# Side-chain substitutions in a nanobody against 8-oxoguanine DNA glycosylase/AP lyase

The target is 8-oxoguanine DNA glycosylase/AP lyase.

Target sequence: MKKIEDLLKLYEDKKEEIKERLLEFKKMINESNEIIFAELAFCLCTPQTKATTAWEAIKKLMNNGLLYRGSEEEIIPFLKGVRFEKNKAKYIVEARKKFTVDGKIQIKEFLLSFIDPLELREWLVKNVKGIGMKEAGHFIRNMGLSNNQLAILDVHILKNLKEFGIIEKIPKSLTKKEYLKIEDRMREFSKKIGIPLDELDLLLWSKETGFIFK

Starting nanobody, numbered sequentially along the chain: EVQLVESGGGVVQPGGSLRLSCAASGFTSDIVVMYWYRQAAGIERELIASIYRNGNIEYVDSVKGRFTISRDNSENTMYLQMNSLRAEDTGLYYCTARKQLTVGGLLYLSPAYWGQGTLVTVSS

Here is the predicted structure of the unmutated complex.
Amino acid sequence: MKKIEDLLKLYEDKKEEIKERLLEFKKMINESNEIIFAELAFCLCTPQTKATTAWEAIKKLMNNGLLYRGSEEEIIPFLKGVRFEKNKAKYIVEARKKFTVDGKIQIKEFLLSFIDPLELREWLVKNVKGIGMKEAGHFIRNMGLSNNQLAILDVHILKNLKEFGIIEKIPKSLTKKEYLKIEDRMREFSKKIGIPLDELDLLLWSKETGFIFK
Amino acid sequence: EVQLVESGGGVVQPGGSLRLSCAASGFTSDIVVMYWYRQAAGIERELIASIYRNGNIEYVDSVKGRFTISRDNSENTMYLQMNSLRAEDTGLYYCTARKQLTVGGLLYLSPAYWGQGTLVTVSS
């Protein structure tokens, strides 16, 4: 009761900034196929790696063209500081090939063929090596395609779900079945408190970090 | 296996309007995106508008606010409403499409299917 009241007060303080960030995400799908692919490559690099380190690496690969034309061997040196860099370089090259049609990256066409964000997430997890439920959800949200349907169950979100009693413990690993179960509980909480799921994600993250930005 | 036929091109004065149509036939199930391209003489084809299965629409900056892409409820016919036409809009206008393919249980995009084009001439 009091914790929910405190969360609702924080929402009132931050909701304009949160809505502004979600509008920025919705604009991402209007970027070039190259920029959109760079966002996917970023999400491939984030497991067990700081977001800033991953993004700096992807920016270098964009600027020198290796993200789009480089071999695994050429990409690896630019993933310095990214955990599991050999596997991640492989996943980037494989994803690039998956999304290349007629000699050009056509990732936008794949993403915008899906009406249901849940189907898009399942497709990404199945078809893009190195991407799990959390990373796929993160990417879909960053493209503005989540439509309040997806949870991004990172450590900050799981901590908050435990604090609000939505889950009893933070699992050491998440199976797909467990991810979907926790996501359903988070959706129920979102409806209960009247905060749409995409906004709730940013609100809980900002509560933990002081930043709206994920 | 997909055939695209454009129509509605013609000669129009600057400031005028035209409506282009693209009729799709053959194996049109699983079309996931359709595009309009244009090609002026001596220039490479330029993508000008896209309509995606999920309802998203995109335009190149030079046509925003003047051109409107749409499709009918059957989803087998796409249109391009062109208003406030300018001399630089002169060119051959192509309809294109891509299908979703399933190969070995995995999803892929087809190479583009192309129509033959319809000519738009904007001259005083």

All structures and changes in binding described here are computed predictions rather than measurements.

## Round 1: Asn56 to Ser and Tyr108 to Met

Changing binder Asn56 to Ser in CDR2 and Tyr108 to Met in CDR3 reduces predicted binding. In the starting design, Asn56 rests against target Leu112, while Tyr108 grazes target Lys98 and Phe110. Serine may be too short to keep the leucine contact, but the variant cannot be placed reliably on the target, so the cause is uncertain. Neither substitution is kept.

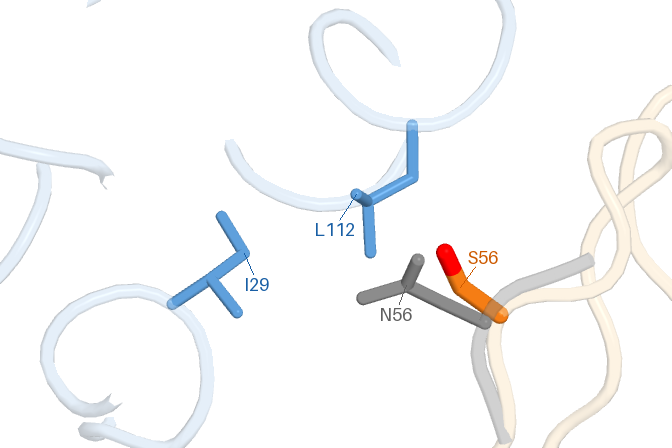
Asn56 to Ser, overlaid on the earlier pose, with the old side chain gray, the new one orange, and target Ile29 and Leu112 blue. Only one of the repeated predictions is pictured each time, with dashes for its possible hydrogen bonds; the text goes by what most predictions agree on, which may be fewer bonds.

## Round 2: Leu106 to Asn

Predicted binding improves when CDR3 Leu106 becomes Asn. The leucine lies against target Asn127, whereas the asparagine only brushes that residue and target Lys98. The contacts do not explain the gain, though an amide may suit these polar neighbours better than a hydrocarbon does. This becomes the best design so far.

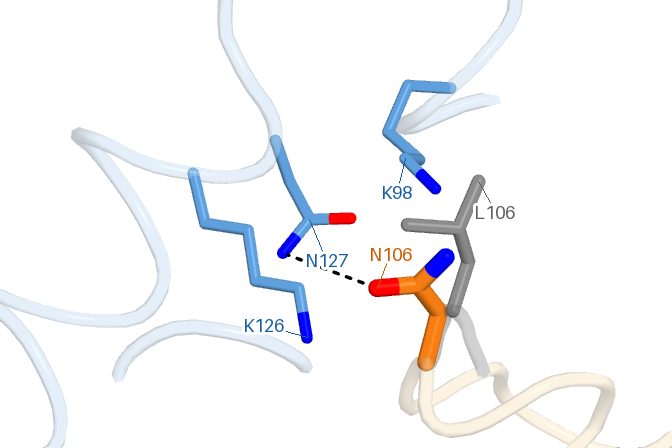
Leu106 to Asn beside target Lys98, Lys126 and Asn127.

## Round 3: Glu58 to Gln and Ala112 to Lys

Glu58 to Gln in CDR2, with Ala112 to Lys in CDR3, greatly reduces predicted binding. Beforehand, Glu58 forms a salt bridge with target Lys108, and the Ala112 backbone hydrogen-bonds to target Asp102. Neutral glutamine cannot keep the ion pair, but without a dependable model of the complex, neither substitution can be singled out. Both are dropped.

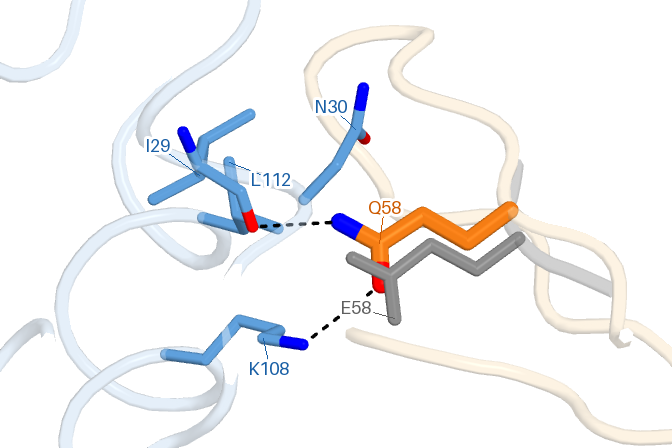
Glu58 to Gln near target Ile29, Asn30, Lys108 and Leu112.

## Round 4: Asn54 to Asp and Leu109 to His

With Asn54 to Asp in CDR2 and Leu109 to His in CDR3, predicted binding is sharply reduced. Asn54 originally meets target Leu112 through packing and a hydrogen bond between backbones, and Leu109 nestles among target Val101, Glu109 and Phe110. Added charge or polarity may be costly at these partly nonpolar sites, although the variant's placement is uncertain. The pair is discarded.

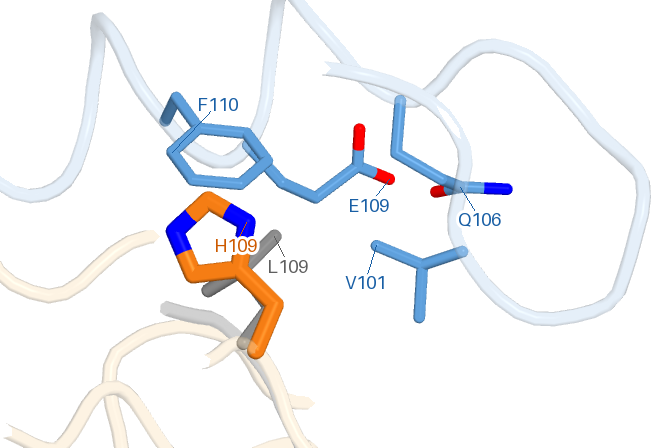
Leu109 to His, overlaid on the earlier pose, with target Val101, Gln106, Glu109 and Phe110.

## Round 5: Arg98 to Gln and Gln100 to Arg

Two CDR3 substitutions, Arg98 to Gln and Gln100 to Arg, greatly improve predicted binding. Position 98 trades a salt bridge with target Asp102 for a hydrogen bond to target Gln106. Position 100, previously without a steady partner, now hydrogen-bonds to the backbone of target Ser113 and pairs with target Glu119.

Binder Leu107 and Leu109 gain packing against target Phe114 and Gln106, respectively, while binder Val33 and Tyr35 lose contact with target Glu109. Moving the arginine plausibly helps by giving both loop positions a polar partner. The substitutions are carried forward together.

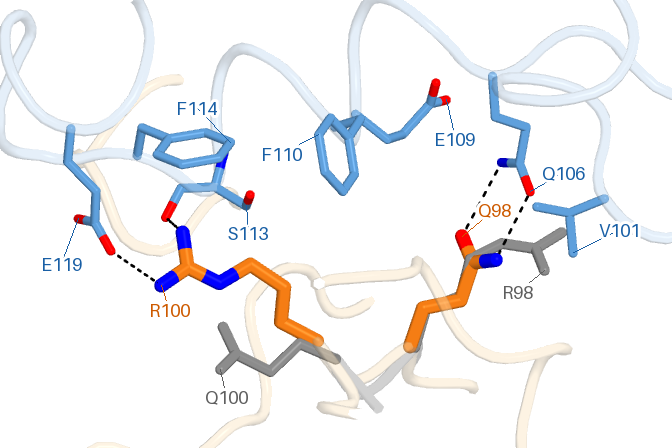
Arg98 to Gln and Gln100 to Arg, with target residues including Gln106, Ser113 and Glu119.

## Round 6: Glu58 to Leu and Tyr108 to Leu

Predicted binding is much reduced when binder Glu58 and Tyr108 both become Leu. Leu58 reaches target Ile29 but gives up the salt bridge to target Lys108, while position 108 still only grazes target Phe110. Binder Arg53 loses its hydrogen bond to the target Ser113 backbone. New CDR2 contacts with target Leu112 and Ile115 apparently fail to repay these losses, and the round 5 design stands.

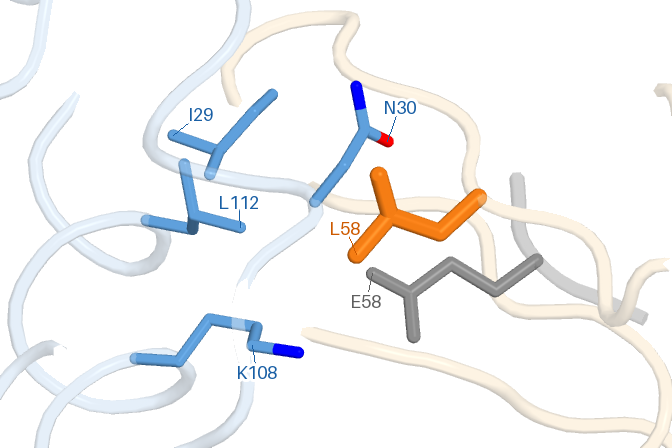
Glu58 to Leu among target Ile29, Asn30, Lys108 and Leu112.

## Round 7: Asn54 to Met, Tyr108 to Arg and Ser110 to Gly

Together, binder Asn54 to Met, Tyr108 to Arg and Ser110 to Gly strongly reduce predicted binding. Where Asn54 skims the surface, Met54 lies against a broad target patch including Leu112, Phe114, Pro117 and Leu145. Arg108 meets target Val101, which position 110 no longer touches.

The nanobody shifts, however, losing hydrogen bonds from Arg53 to target Ser113 and from Gln98 to target Gln106, along with Tyr52's contact with target Glu109. The local packing seems to come at the expense of the wider fit. The variant is set aside.

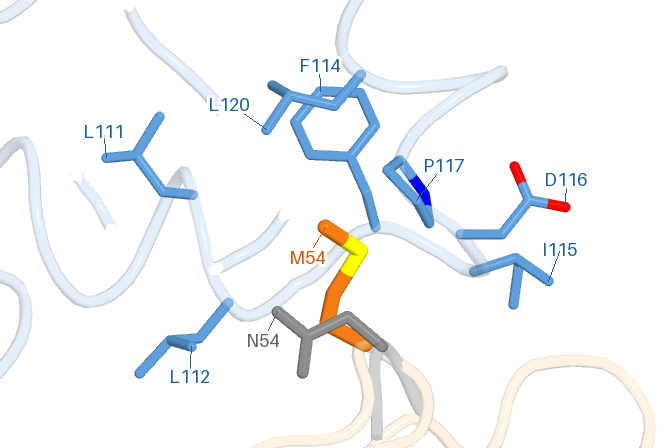
Asn54 to Met, with the old binder overlaid on the new pose, near target Leu112, Phe114, Pro117 and Leu120.

## Round 8: Lys99 to Glu

Lys99 to Glu in CDR3 leaves predicted binding essentially unchanged. Neither side chain has a lasting target contact, which probably explains why charge reversal is tolerated. Contacts gained elsewhere, including a hydrogen bond from binder Tyr35 to target Glu109, bring no clear benefit. Lys99 stays.

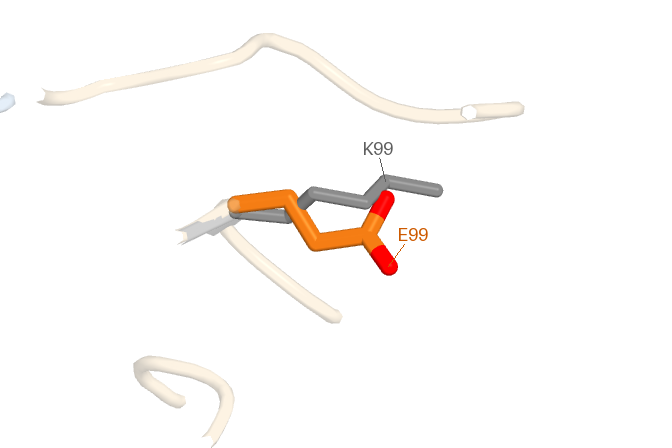
Lys99 to Glu, with no target residue near enough to draw.

## Round 9: Ile31 to Leu, Asn54 to Met and Tyr108 to Arg

A large reduction in predicted binding follows binder Ile31 to Leu, Asn54 to Met and Tyr108 to Arg. Neither Leu31 in CDR1 nor Arg108 engages the target steadily, while Met54 finds much the same patch as in round 7. The binder again shifts and loses the same Tyr52, Arg53 and Gln98 interactions. This casts suspicion on Met54, although both variants also contain Arg108. None of the three is retained.

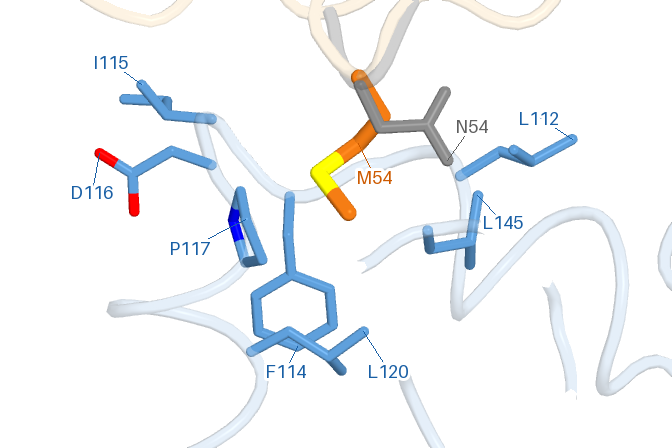
Asn54 to Met, with the old binder overlaid on the new pose, beside target Leu112, Phe114, Pro117 and Leu145.

## Round 10: Asp30 to Asn, Asn56 to Ile and Glu58 to Arg

Changing binder Asp30 to Asn, Asn56 to Ile and Glu58 to Arg greatly reduces predicted binding. Asp30 has no steady partner to lose, but Asn56 touches target Leu112 and Glu58 pairs with target Lys108. Arginine could turn that attraction into repulsion, though no trustworthy pose is available to show it. The round 5 design remains the best so far.

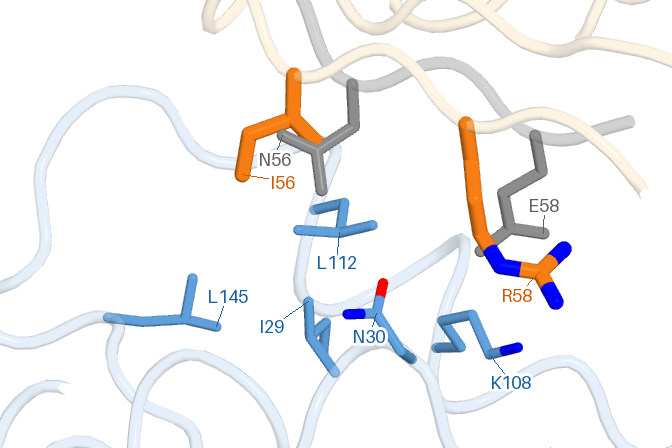
Glu58 to Arg and Asn56 to Ile near target Ile29, Lys108 and Leu112.

## Round 11: Glu58 to Met, Tyr108 to Arg and Ser110 to Gly

Predicted binding is improved by binder Glu58 to Met, Tyr108 to Arg and Ser110 to Gly. Met58 replaces the salt bridge with packing against both target Ile29 and Lys108, whereas leucine in round 6 reaches only the former. A flexible, unbranched chain may span the two more easily.

Arg108 leaves target Phe110 to lie along target Lys98, despite their like charges, and Gly110 keeps a faint contact with target Val101. Binder Tyr35 and Asn54 gain packing, while binder Arg100 loses its salt bridge and Leu107 its contact with target Phe114. Round 7 shares both CDR3 substitutions, so methionine appears better placed at 58 than at 54, but no single contribution is isolated. All three are carried forward.

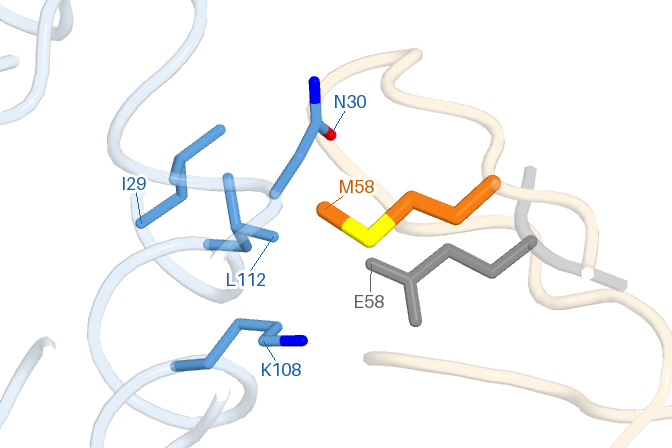
Glu58 to Met beside target Ile29, Asn30, Lys108 and Leu112.

## Round 12: Asn56 to Trp

On its own, Asn56 to Trp in CDR2 sharply reduces predicted binding. Asparagine fits against target Leu112, but the tryptophan variant has no well-defined placement. The bulky indole may lack room, even beside a hydrophobic partner. Asn56 is kept.

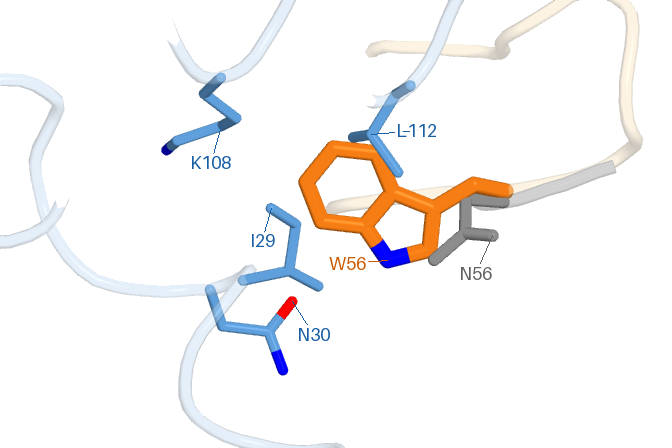
Asn56 to Trp, overlaid on the earlier pose, with target Ile29, Asn30, Lys108 and Leu112.

## Round 13: Tyr52 to Phe, Gln98 to Ile and Leu107 to Met

Binder Tyr52 to Phe, Gln98 to Ile and Leu107 to Met leave predicted binding greatly reduced. Phe52 preserves the ring contacts with target Glu109 and Leu112, but Ile98 cannot supply the side-chain hydrogen bond to target Gln106. Met107 touches target Phe110 and Phe114, abandoning both packing and a backbone hydrogen bond with target Trp123. These CDR3 losses probably outweigh new hydrogen bonds from binder Tyr35 and Asn106. The variant is dropped.

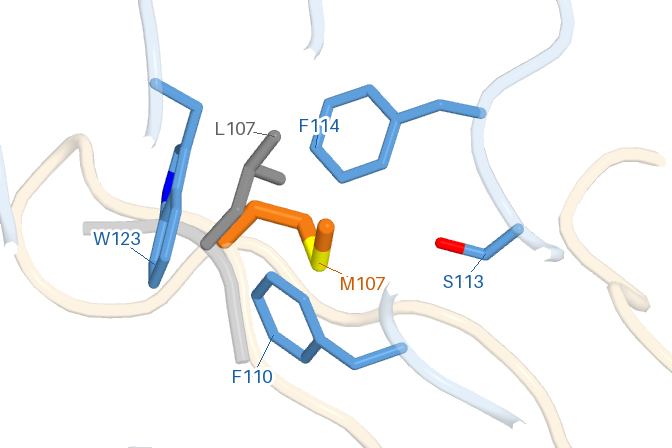
Leu107 to Met with target Phe110, Ser113, Phe114 and Trp123.

## Round 14: Arg108 to Trp

When CDR3 Arg108 becomes Trp, predicted binding is strongly reduced. Tryptophan removes the like-charge pairing with target Lys98, still touches that residue and also reaches target Trp123. Binder Asn106 gains hydrogen bonds too, so the local contacts explain the result poorly. The loss of the hydrogen bond from binder Arg53 to target Ser113 may contribute. Arg108 stays.

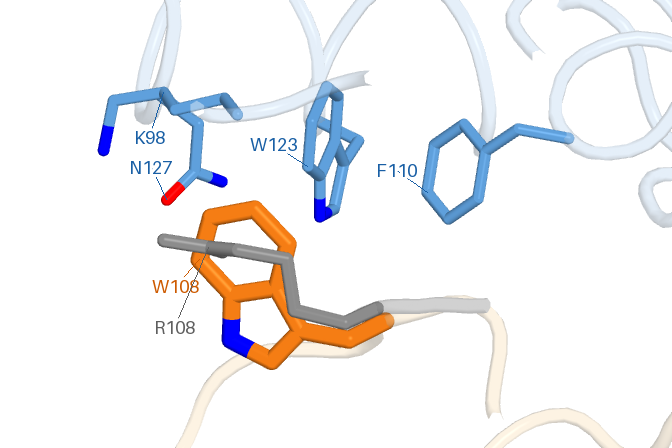
Arg108 to Trp near target Lys98, Phe110, Trp123 and Asn127.

## Round 15: Tyr52 to Lys, Asn54 to Leu and Arg100 to Asn

Predicted binding is much reduced with binder Tyr52 to Lys, Asn54 to Leu and Arg100 to Asn. The original residues together cover target Glu109, Leu112, Ser113 and Ile115. Removing an aromatic ring and shortening position 100 could undo that fit, but the new complex is too uncertain to apportion the loss. The round 11 design stands.

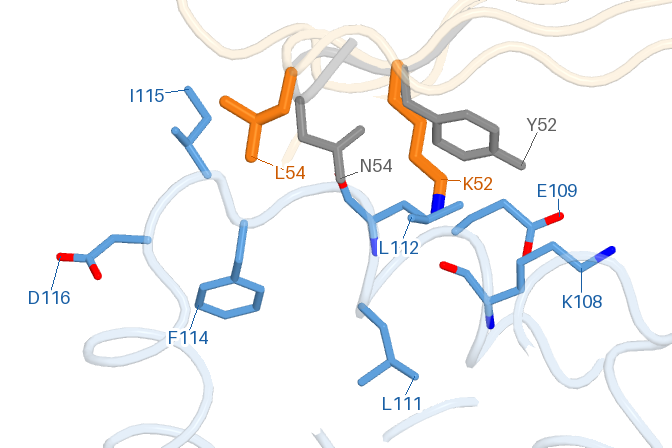
Asn54 to Leu and Tyr52 to Lys, overlaid on the earlier pose, near target Glu109, Leu112 and Ile115.

## Round 16: Gln98 to Leu

The single CDR3 substitution Gln98 to Leu greatly reduces predicted binding. The hydrogen bond to target Gln106 gives way to glancing contacts with target Gln106 and Glu109. Binder Arg53 and Leu107 also lose hydrogen bonds, and binder Tyr35 its packing. Since leucine is similar in size, the amide appears to be what matters, in keeping with round 13. Gln98 is retained.

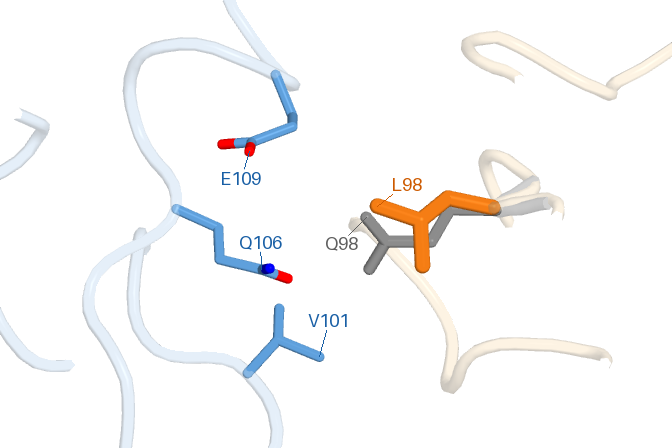
Gln98 to Leu beside target Val101, Gln106 and Glu109.

## Round 17: Tyr35 to Lys and Leu109 to Lys

Tyr35 to Lys in CDR1 and Leu109 to Lys in CDR3 bring a steep reduction in predicted binding. Both exchange packing for salt bridges, Lys35 with target Glu109 and Lys109 with target Asp102. The binder moves, and its Arg53, Gln98 and Leu107 lose their hydrogen bonds. Ion pairs carry a cost in shedding water, and these seem unable to replace the original fit. Neither is kept.

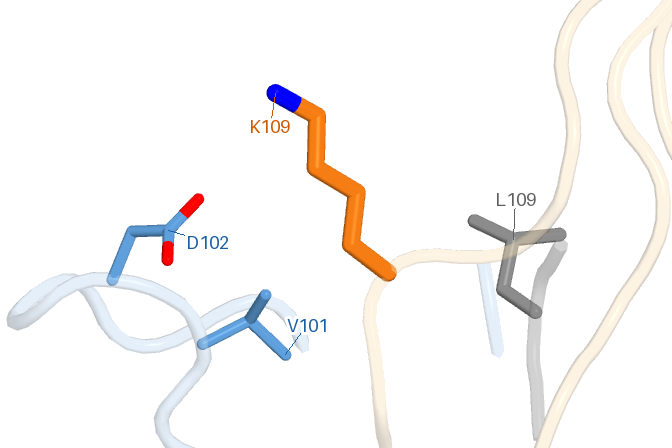
Leu109 to Lys, with the old binder overlaid on the new pose, near target Val101 and Asp102.

## Round 18: Arg100 to Tyr, Leu109 to Val and Gly110 to Ile

Within CDR3, Arg100 to Tyr, Leu109 to Val and Gly110 to Ile greatly reduce predicted binding. Beforehand, Arg100 rests on target Ser113, Leu109 spans target Val101, Gln106 and Glu109, and Gly110 brushes target Val101. Valine may reach less far and isoleucine may constrain the loop, but no reliable pose supports either idea. All three are discarded.

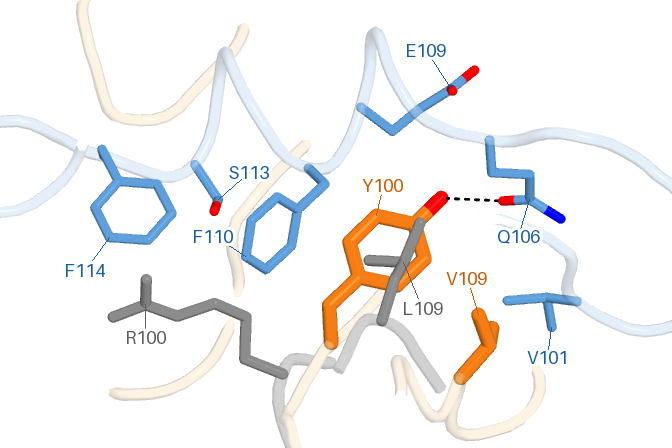
Arg100 to Tyr and Leu109 to Val among target Val101, Gln106, Glu109 and Ser113.

## The resulting design and what the predictions favor

The best design overall comes from round 11, with predicted binding greatly improved over the start and a confidently modelled interface. It carries Glu58 to Met, Arg98 to Gln, Gln100 to Arg, Leu106 to Asn, Tyr108 to Arg and Ser110 to Gly.

Final sequence: EVQLVESGGGVVQPGGSLRLSCAASGFTSDIVVMYWYRQAAGIERELIASIYRNGNIMYVDSVKGRFTISRDNSENTMYLQMNSLRAEDTGLYYCTAQKRLTVGGNLRLGPAYWGQGTLVTVSS

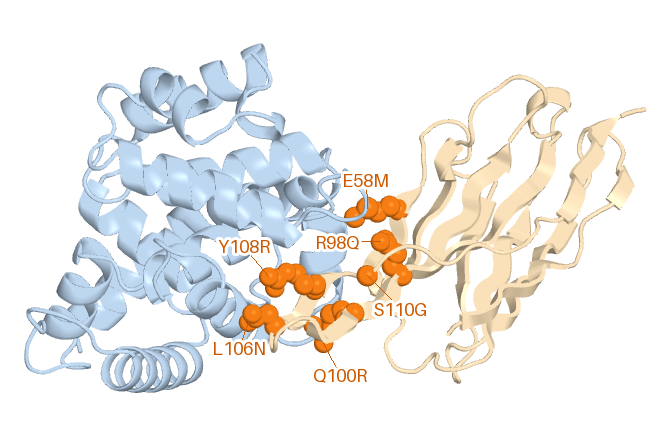
The final complex, with the target pale blue, the binder pale orange and side chains that differ from the start as orange spheres.

The predictions favor a binder that fits closely along the target stretch from Lys108 to Ile115. Binder Val32 and Tyr35 supply packing from CDR1. In CDR2, the favored set is an aromatic ring at 52, Arg53 hydrogen-bonded to the target Ser113 backbone, and compact asparagines at 54 and 56. Position 58 does best when it engages target Lys108, through glutamate's charge or, alongside binder Arg108 and Gly110, through methionine's packing.

In CDR3, the predictions favor an amide at 98 facing target Gln106, together with arginine at 100. Asparagine is preferred to leucine at 106, and arginine to tryptophan at 108. Leucines at 107 and 109 provide nonpolar cover for target Phe110, Trp123 and Val101.

The predictions disfavor great bulk at binder position 56 and a nonpolar side chain at 98. Less certainly, because these come only in combinations, they disfavor larger hydrophobic residues at 54 and polar or charged ones at 109. Extra packing or a new salt bridge is not expected to help if it shifts the binder and breaks the hydrogen bonds already in place.